# Nanobody mutations at the helix and strand face of a Pyrobaculum regulator

An arginine near the end of a helix stood out at this site, because the starting nanobody both leaned against it and hydrogen-bonded to its backbone. It belonged to the target, a conjectural metal ion binding transcriptional regulator from Pyrobaculum. All structures and binding outcomes here were computed, with no affinity measurements behind them.

Target sequence: MIDRVLGSPTKIKIILTLLQHGEMNLTELVKRVGTTQRTTIEQLNQLIRYGVVEVRQIGRMKLYRLAKNEAVIKTAEALAKLDKWLAQISPHTALSSE

Starting nanobody (VHH): EVQLLESGGGEVQPGGSLRLSCAASGFTLSSYAMSWYRQAPGKQREWVSVIYVGGSTKYAESVKGRFTISRDNAKNTLYLQMSSLRAEDTAVYYCAKIEVKEDDGDSSYWGQGTLVTVKP

Predicted complex (target, then binder):
């Protein structure tokens, strides 16, 4: 099941976006994820099916958030840590032809 | 066409039990997150419980330990076993298929509801 949750760049971006910014509506999520609404909805629905993302309804407004499950949050934090580390080591100054 | 039909509601005494059913057609129930909601007269609709594709469940604090959500994939049916019922559980109960849609990103499918009345 982990491959169904972490198996696409869009799913990972959704998870990291919700970790960083907290809950948000669909319009804001699509904007921050940076792909089409159709793709965002498709990938979001897969995360909802497995309970990685939760839907909270306030009147007519739906907000999406990471589940308040320890495994979900710690996994998202670990992914964010790795993403930050990758950004820090790239690009690196080439050593003289070594 | 997606259809959800709740049944099993009725009148019970405090402390009693009921089992609600939600028969699904038009989709495979086990492929989606499924929820129960309830709405008491004059109040807003309230989330009760959810079951996810992997089988994990969550409950509203007000029903933890008293209600159990489950499903029978062969019958394409969702259940809510309610026990230790209280007067505040009186409501119309709805099952819902949880799905975000393109048209406004804001749709869940609802059944007609089944009334549970717990006498004071």
């Amino acid at each position: 099941m982990i491959d169904r949750v972490l198996g696409s760049p869009t799913k990972i971006k959704i998870i990291l976006t919700l970790l960083q910014h907290g809950e948000m509506n669909l319009t804001e999520l699509v904007k921050r994820v940076g792909t089409t609404q159709r793709t965002t909805i498709e990938q979001l629905n897969q995360l909802i099916r497995y309970g990685v993302v939760e839907v909270r309804q306030i009147g007519r407004m739906k907000l999406y958030r990471l589940a308040k499950n320890e495994a979900v949050i710690k996994t998202a934090e670990a992914l964010a840590k790795l993403d930050k580390w990758l950004a820090q080591i790239s690009p690196h100054t080439a050593l003289s032809s070594e | 066409e997606v259809q959800l039909l709740e049944s099993g509601g009725g009148e019970v005494q405090p402390g009693g039990s009921l089992r609600l059913s939600c028969a699904a057609s038009g989709f495979t129930l086990s492929s989606y997150a499924m929820s129960w909601y309830r709405q008491a007269p004059g109040k807003q609709r309230e989330w009760v419980s959810v079951i996810y594709v992997g089988g994990s469940t969550k409950y509203a604090e007000s029903v933890k330990g008293r209600f159990t959500i489950s499903r029978d994939n062969a019958k394409n049916t969702l259940y809510l076993q309610m026990s230790s019922l209280r007067a505040e559980d009186t409501a119309v109960y709805y099952c819902a298929k949880i799905e975000v849609k393109e048209d406004d990103g804001d749709s869940s499918y609802w059944g007609q509801g089944t009334l549970v009345t717990v006498k004071p």

Residues were numbered sequentially along each chain, not by an antibody scheme. Target residues are labelled as such, and all others belong to the binder.

In the starting model, Y32 of CDR1 and Y52 and V53 of CDR2 gathered around that arginine, target R49, with V53 supplying the backbone hydrogen bond. CDR3 lay across a largely nonpolar patch between the target's helices and strands.

## CDR3 and the nonpolar patch

Step 1 was K58->F/V100->H/D106->W. K58 had formed a salt bridge with target E54, and D106 had grazed target R60 and K62. V100 had nestled among target L26, I41, L44, N45 and Y64, with a backbone hydrogen bond to that asparagine. Predicted binding was far weaker, and no reliable complex emerged. Histidine may have been too large and polar for the patch, though either accompanying mutation could have contributed.

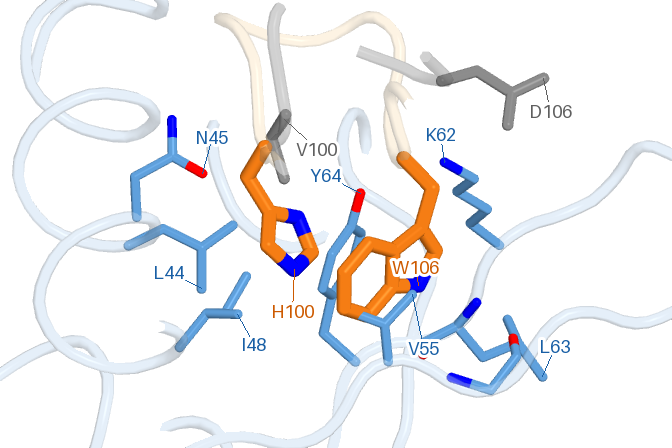
V100->H/D106->W laid onto the earlier pose near target L44, N45, K62 and Y64, with old side chains gray, new ones orange and target residues blue. In every panel, a dashed line is a polar contact in that particular model; the description keeps to bonds found in a majority of the models.

Step 2, A33->Y/V100->N/D106->Q, changed the same CDR3 positions along with A33, which had lightly touched target I48 and R49. It ranked far worse than the start and could not be placed with confidence. Burying an amide among nonpolar side chains was one plausible cost.

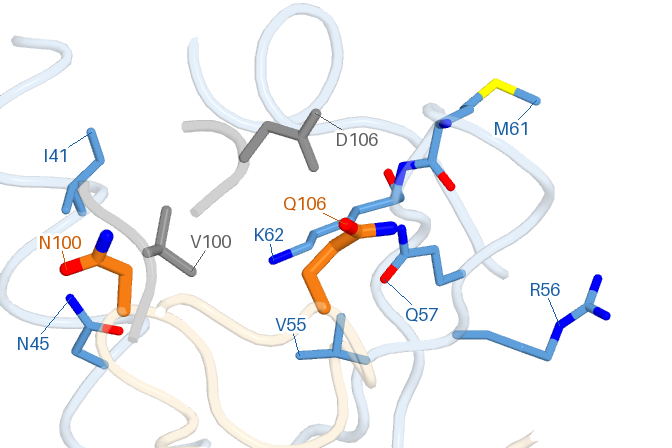
V100->N/D106->Q superimposed on the earlier pose, with target I41, N45, V55 and K62.

In step 3, G54->I/G105->Y gave side chains to two glycines, one in CDR2 skimming target M1 and Y50, the other in CDR3 skimming target K62. The variant came out behind in the prediction, with an uncertain pose. Crowding or lost backbone freedom in either loop might have been responsible.

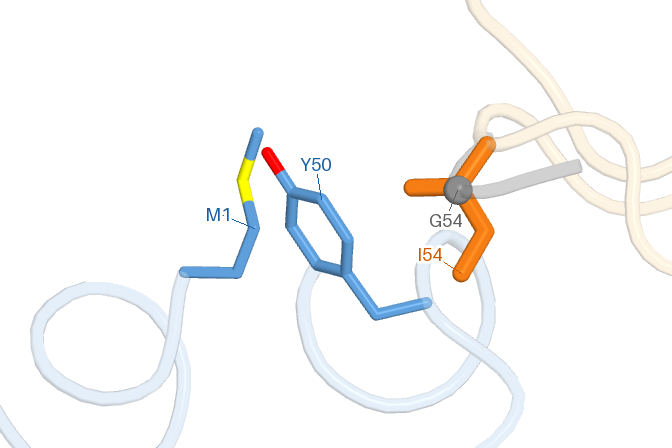
G54->I beside target M1 and Y50.

Step 4 combined E102->A/S107->T/S108->G. E102 had made a backbone hydrogen bond to target Q37, a salt bridge with target R38 and contact with target I41. S107 had brushed target K62, while S108 had no lasting partner. The ranking hardly moved, and the start was retained. A102 only grazed target Q37 and I41, and neither T107 nor G108 held a contact, suggesting that the salt bridge was dispensable.

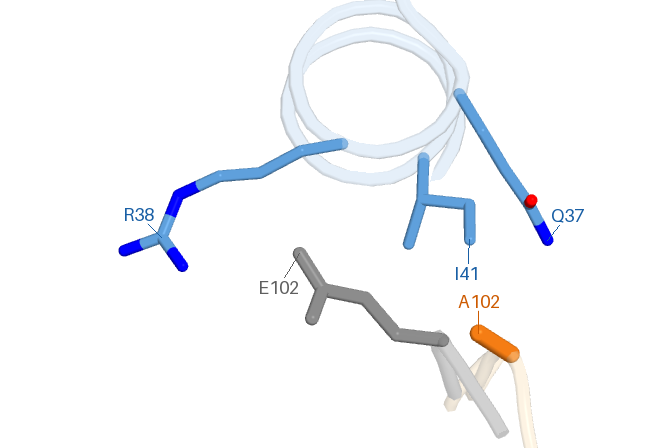
E102->A with target Q37, R38 and I41.

Step 5 made the single mutation I98->K, at a CDR3 residue in marginal contact with target I48 and V55. It scored far below the start and gave no dependable pose. A charge beside these nonpolar residues probably had to shed water without finding a partner, so even a lightly contacting position could be selective.

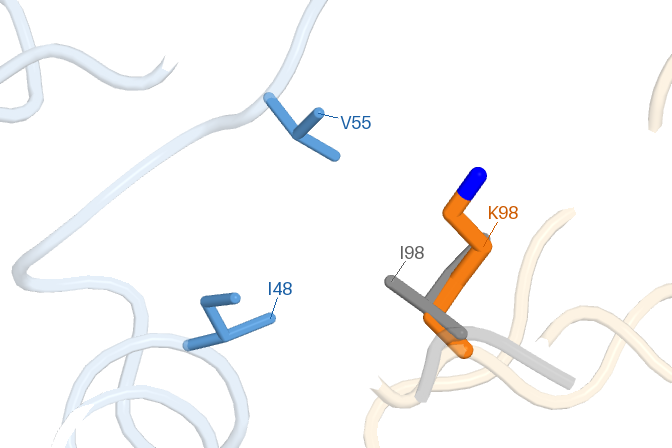
I98->K next to target I48 and V55.

Step 6 was S31->D/A33->P/V100->I. Both CDR1 residues had lain at the edge of target R49, A33 also near target I48, while V100 occupied the nonpolar patch. Predicted binding was much weaker, and the binding geometry was unresolved. Proline might have distorted CDR1, or the larger isoleucine might have overfilled the patch.

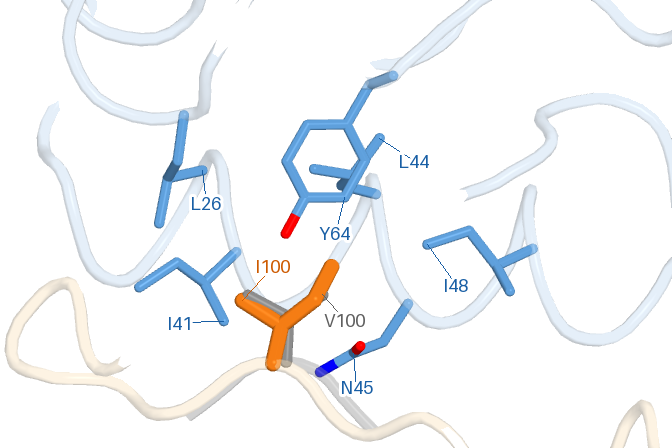
V100->I among target L26, I41, L44, N45, I48 and Y64.

## The helix end and the charged rim

Y52->F/I98->V, step 7, removed the hydroxyl from a tyrosine resting on target R49, Y50 and G51, and shortened the side chain near target I48 and V55. The design ranked worse than the start. With no trustworthy pose, contacts could not show which small deletion mattered.

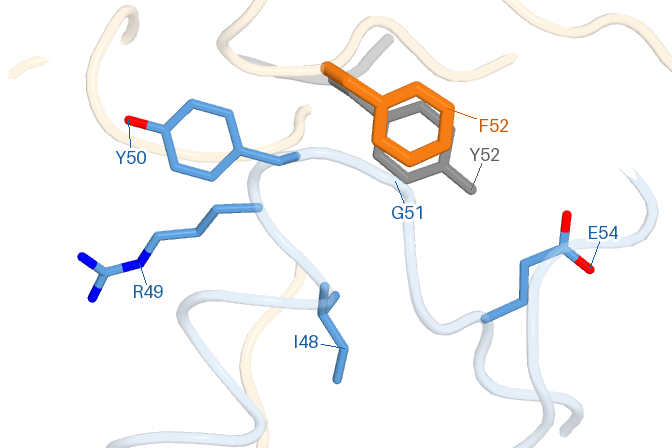
Y52->F near target R49, Y50, G51 and E54.

Step 8 changed that tyrosine alone, as Y52->P. This came out far behind in the prediction and left the complex undefined. Proline removed the aromatic surface facing the target's helix end and also constrained the backbone, either of which could have unsettled CDR2.

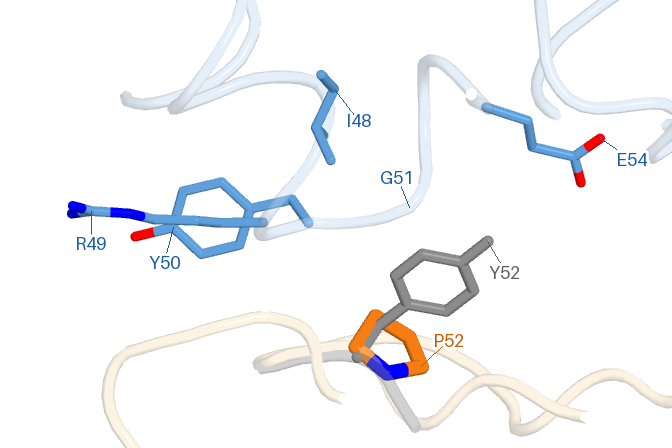
Y52->P with target I48, R49, Y50 and G51.

In step 9, D106->E lengthened the acidic side chain on the fringe of target R60 and K62. Predicted binding was essentially unchanged, and the mutation was not kept. E106 made only glancing contact with target Q57, R60 and K62, so the extra reach apparently added little.

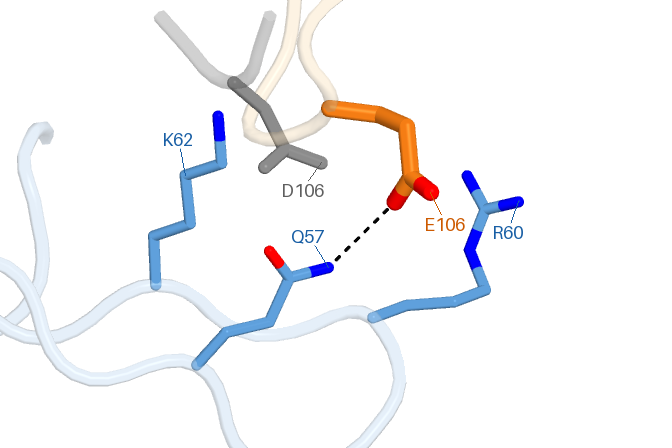
D106->E beside target Q57, R60 and K62.

Step 10 tested S31->D by itself, where serine had just reached target R49. It ranked level with the start and was set aside. D31 formed no salt bridge, and Y52 lost its packing against target R49. This neutral result pointed to A33->P, V100->I or the combination as the trouble in step 6.

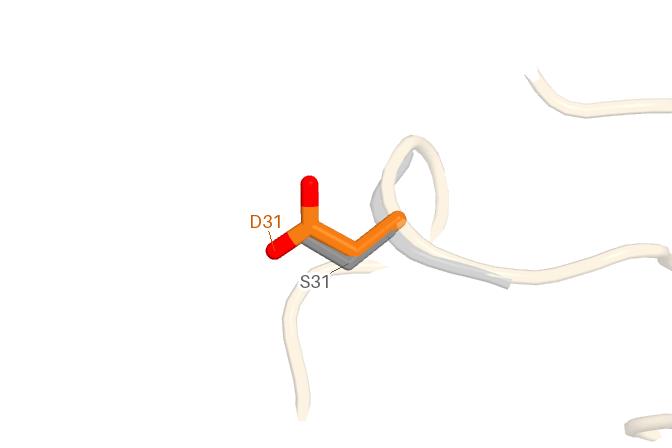
S31->D, with no target residue near enough to be drawn.

Step 11, Y52->T/K101->M, replaced the tyrosine at the helix end and a CDR3 lysine that had grazed target I41. The variant scored far below the start, without a credible pose. Loss of the aromatic ring was a likely contributor, as with proline, although methionine's effect was not separated.

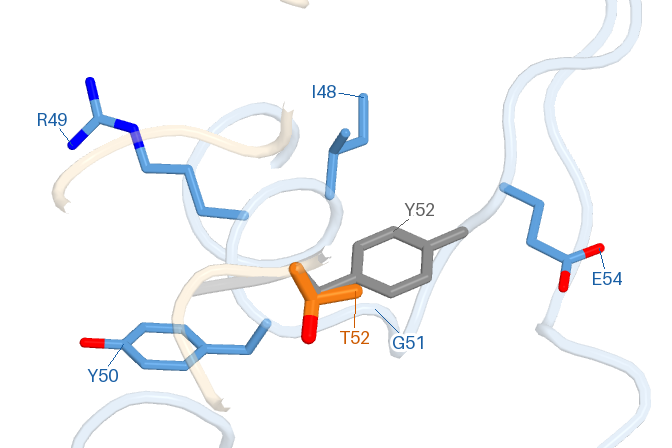
Y52->T facing target R49, Y50, G51 and E54.

## The target strands and the flank of CDR2

Step 12 introduced G54->L/S108->F. G54 had scarcely reached target M1 and Y50, and S108 had made no persistent contact. Predicted binding was far stronger, and this became the best design so far. L54 packed against target M1 and Y50, while F108 covered target V55, Q57 and K62. Framework Y37 gained a hydrogen bond to the backbone of target Q57, although Y52 no longer packed against target R49.

Both new side chains probably helped by burying previously unused surface, but neither was tested alone. The contrast with step 3 could have reflected isoleucine's branching near the backbone or the different partner mutation.

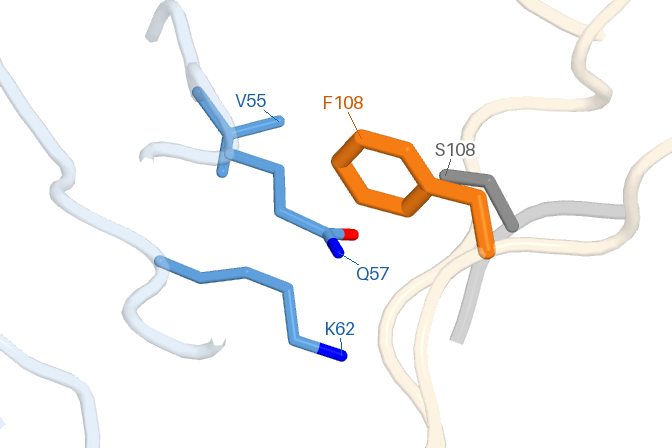
S108->F with target V55, Q57 and K62.

On that new background, step 13 applied S31->Y/K58->S/F108->H. S31 had bordered target R49, K58 had paired with target E54, and F108 had lain across the strands. The result ranked worse. Y31 and S58 touched their predecessors' partners only faintly, H108 kept just target K62, and the Y37 hydrogen bond disappeared. The smaller, more polar ring plausibly covered the strands less well.

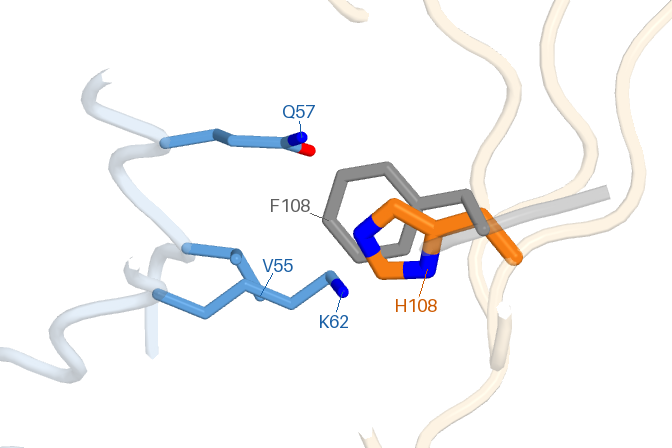
F108->H beside target V55, Q57 and K62.

Step 14 was S56->R/E102->D/S107->A. S56 had lacked a stable contact, E102 had engaged target Q37, R38 and I41, and S107 had skimmed target Q57 and K62. The variant came out ahead in the prediction, and all three mutations were carried forward.

Binder R56 lightly touched target G51 and N69, D102 kept only the backbone hydrogen bond to target Q37, and A107 grazed target V55, K62 and Y64. Elsewhere, I98 settled against target I48 and D106 formed a salt bridge with target K62, while K58 came near the similarly charged target R65. CDR3 may have seated more closely, but no single mutation could be credited.

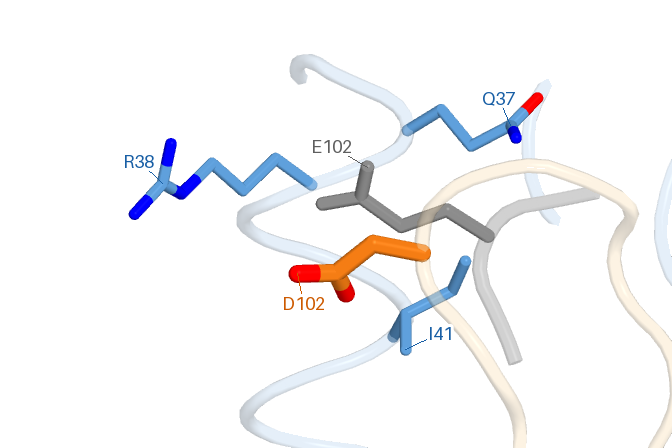
E102->D near target Q37, R38 and I41.

Step 15 tried Y52->F/I98->L, where Y52 had rested on target Y50 and G51, and I98 on target I48. It scored far below the best design so far. F52 kept the tyrosine's contacts, but L98 loosened from target I48. Also lost were the Y37 hydrogen bond, the D106 salt bridge and the packing of framework W47 against target R56. This pattern suggested that shape at position 98 mattered, although, as in step 7, the missing hydroxyl could not be excluded.

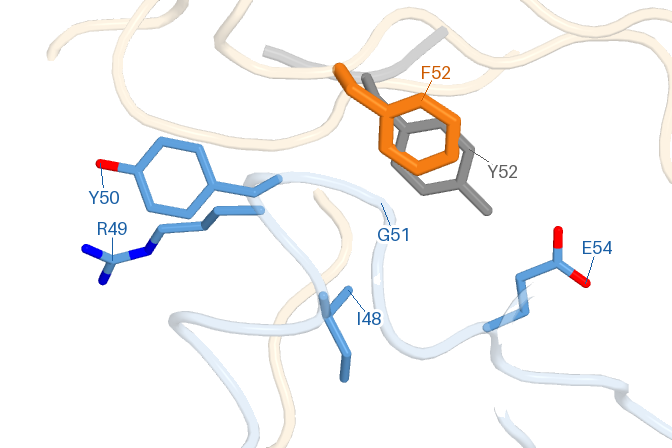
Y52->F alongside target Y50, G51 and E54.

Step 16 isolated K58->S. The lysine had formed a salt bridge with target E54 but also sat close to target R56 and R65. Predicted binding was stronger, and the mutation was kept. S58 only brushed target R56, and A107 now packed against target V55. Relief of repulsion from the arginines probably outweighed the lost ion pair. This made serine a less likely culprit in step 13, though that design had lacked the binder's R56.

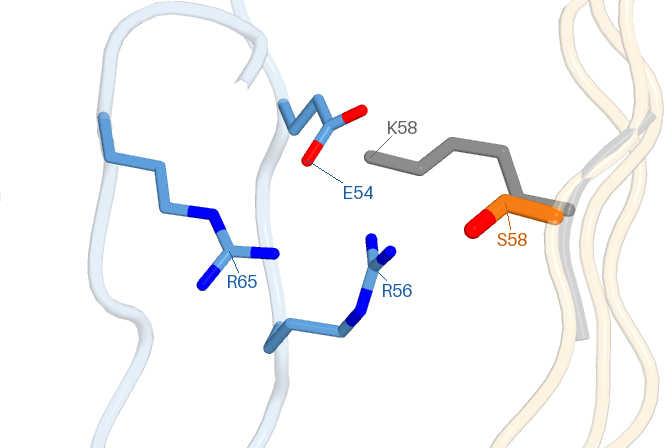
K58->S with target E54, R56 and R65.

## Loop contacts across the site

Step 17 added S58->G/G105->L to the serine variant. S58 had been just within reach of target R56, and G105 of target L26 and Y64. The design ranked worse. G58 held no contact, while L105 packed against target L26. That added packing may have been offset by greater flexibility at position 58 or by the loss of a glycine suited to the CDR3 loop.

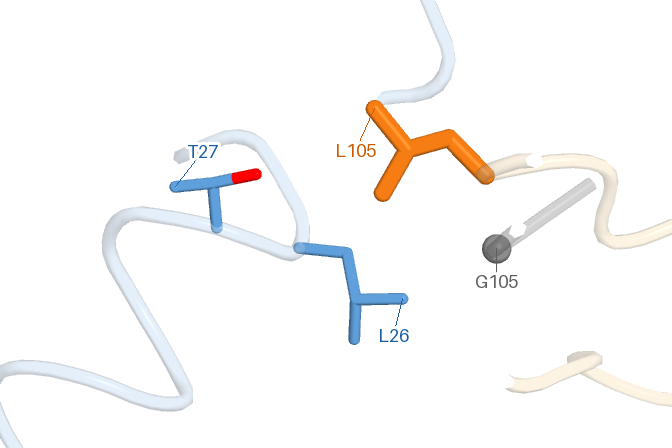
G105->L next to target L26 and T27.

In step 18, Y52->M/V100->T/A107->L altered the tyrosine lying against target G51 and E54, the valine in the nonpolar patch and the alanine against target V55. Predicted binding was far weaker than for the best design so far, and no convincing pose remained. A lost ring, a buried hydroxyl and crowding at the strand were all possible causes.

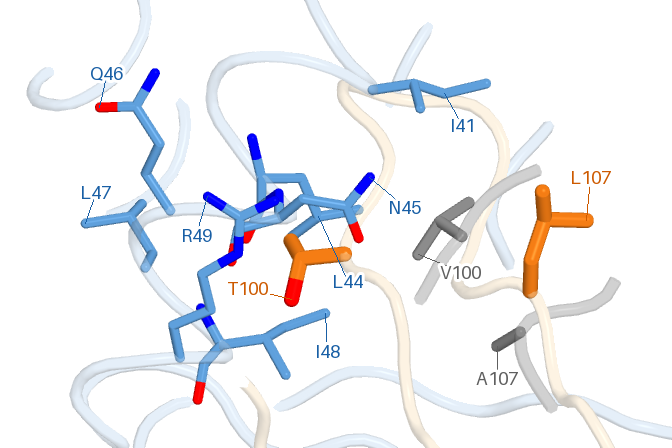
V100->T/A107->L laid onto the earlier pose, with target I41, L44, N45 and I48.

Step 19 was Y32->W/V53->W/F108->H. Y32 had grazed target R49, V53 had packed against that arginine and bonded to its backbone, and F108 had spanned target V55, R56, Q57 and K62. The variant came out far behind in the prediction and could not be positioned reliably. The bulky tryptophans may have disrupted the backbone pairing, while histidine may again have covered the strands poorly.

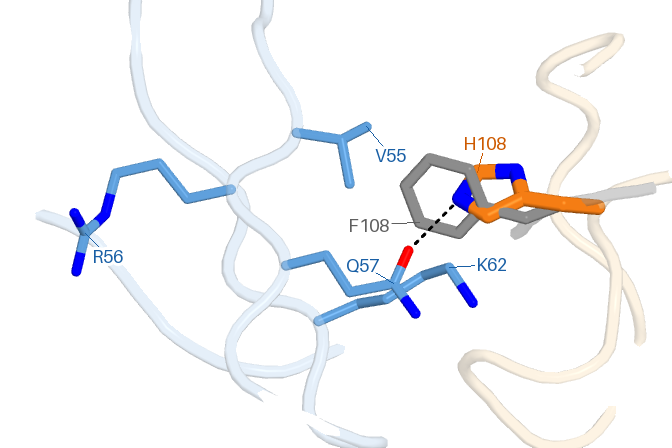
F108->H with target V55, R56, Q57 and K62.

## The whole interface

The best design overall came from step 16. It carried G54->L/S56->R/K58->S/E102->D/S107->A/S108->F, ranked far better than the start and had a confidently predicted interface.

Final sequence: EVQLLESGGGEVQPGGSLRLSCAASGFTLSSYAMSWYRQAPGKQREWVSVIYVLGRTSYAESVKGRFTISRDNAKNTLYLQMSSLRAEDTAVYYCAKIEVKDDDGDAFYWGQGTLVTVKP

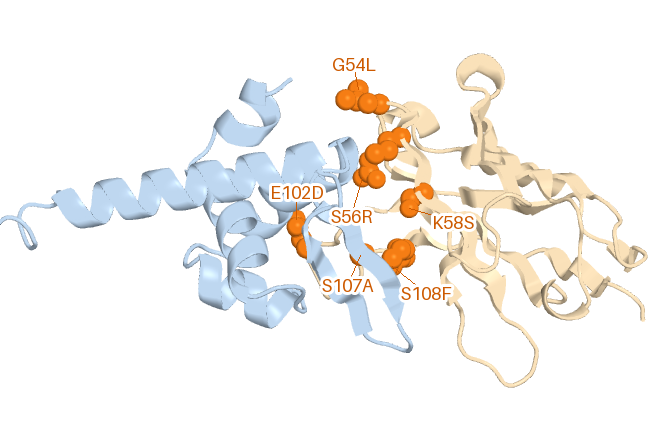
The final complex, with the target pale blue, the binder pale orange and side chains that differ from the start as orange spheres.

In this model, binder R56 hydrogen-bonded to the backbone of target G51 and formed a salt bridge with target E54, the former partner of K58. The framework also took part, with Y37, Q44 and W47 meeting target Q57, G59 and R56, respectively.

The predictions favored compact nonpolar side chains at the center: V100 in the patch around target I41, L44 and Y64, I98 against target I48, and A107 against target V55. At the helix end, they favored keeping Y52 and the backbone hydrogen bond from V53 to target R49. Larger hydrophobic residues suited the flanks, with L54 on target M1 and Y50 and F108 across the strands, although these were only introduced together. Alongside binder R56, a small neutral serine was preferred to lysine at position 58, and the salt bridge from position 102 appeared optional.

The clearest things to avoid were lysine at position 98 and proline at position 52. More broadly, every design that replaced Y52, I98, V100 or F108 was predicted to bind more weakly, even with conservative substitutions, though most of those designs carried other mutations too.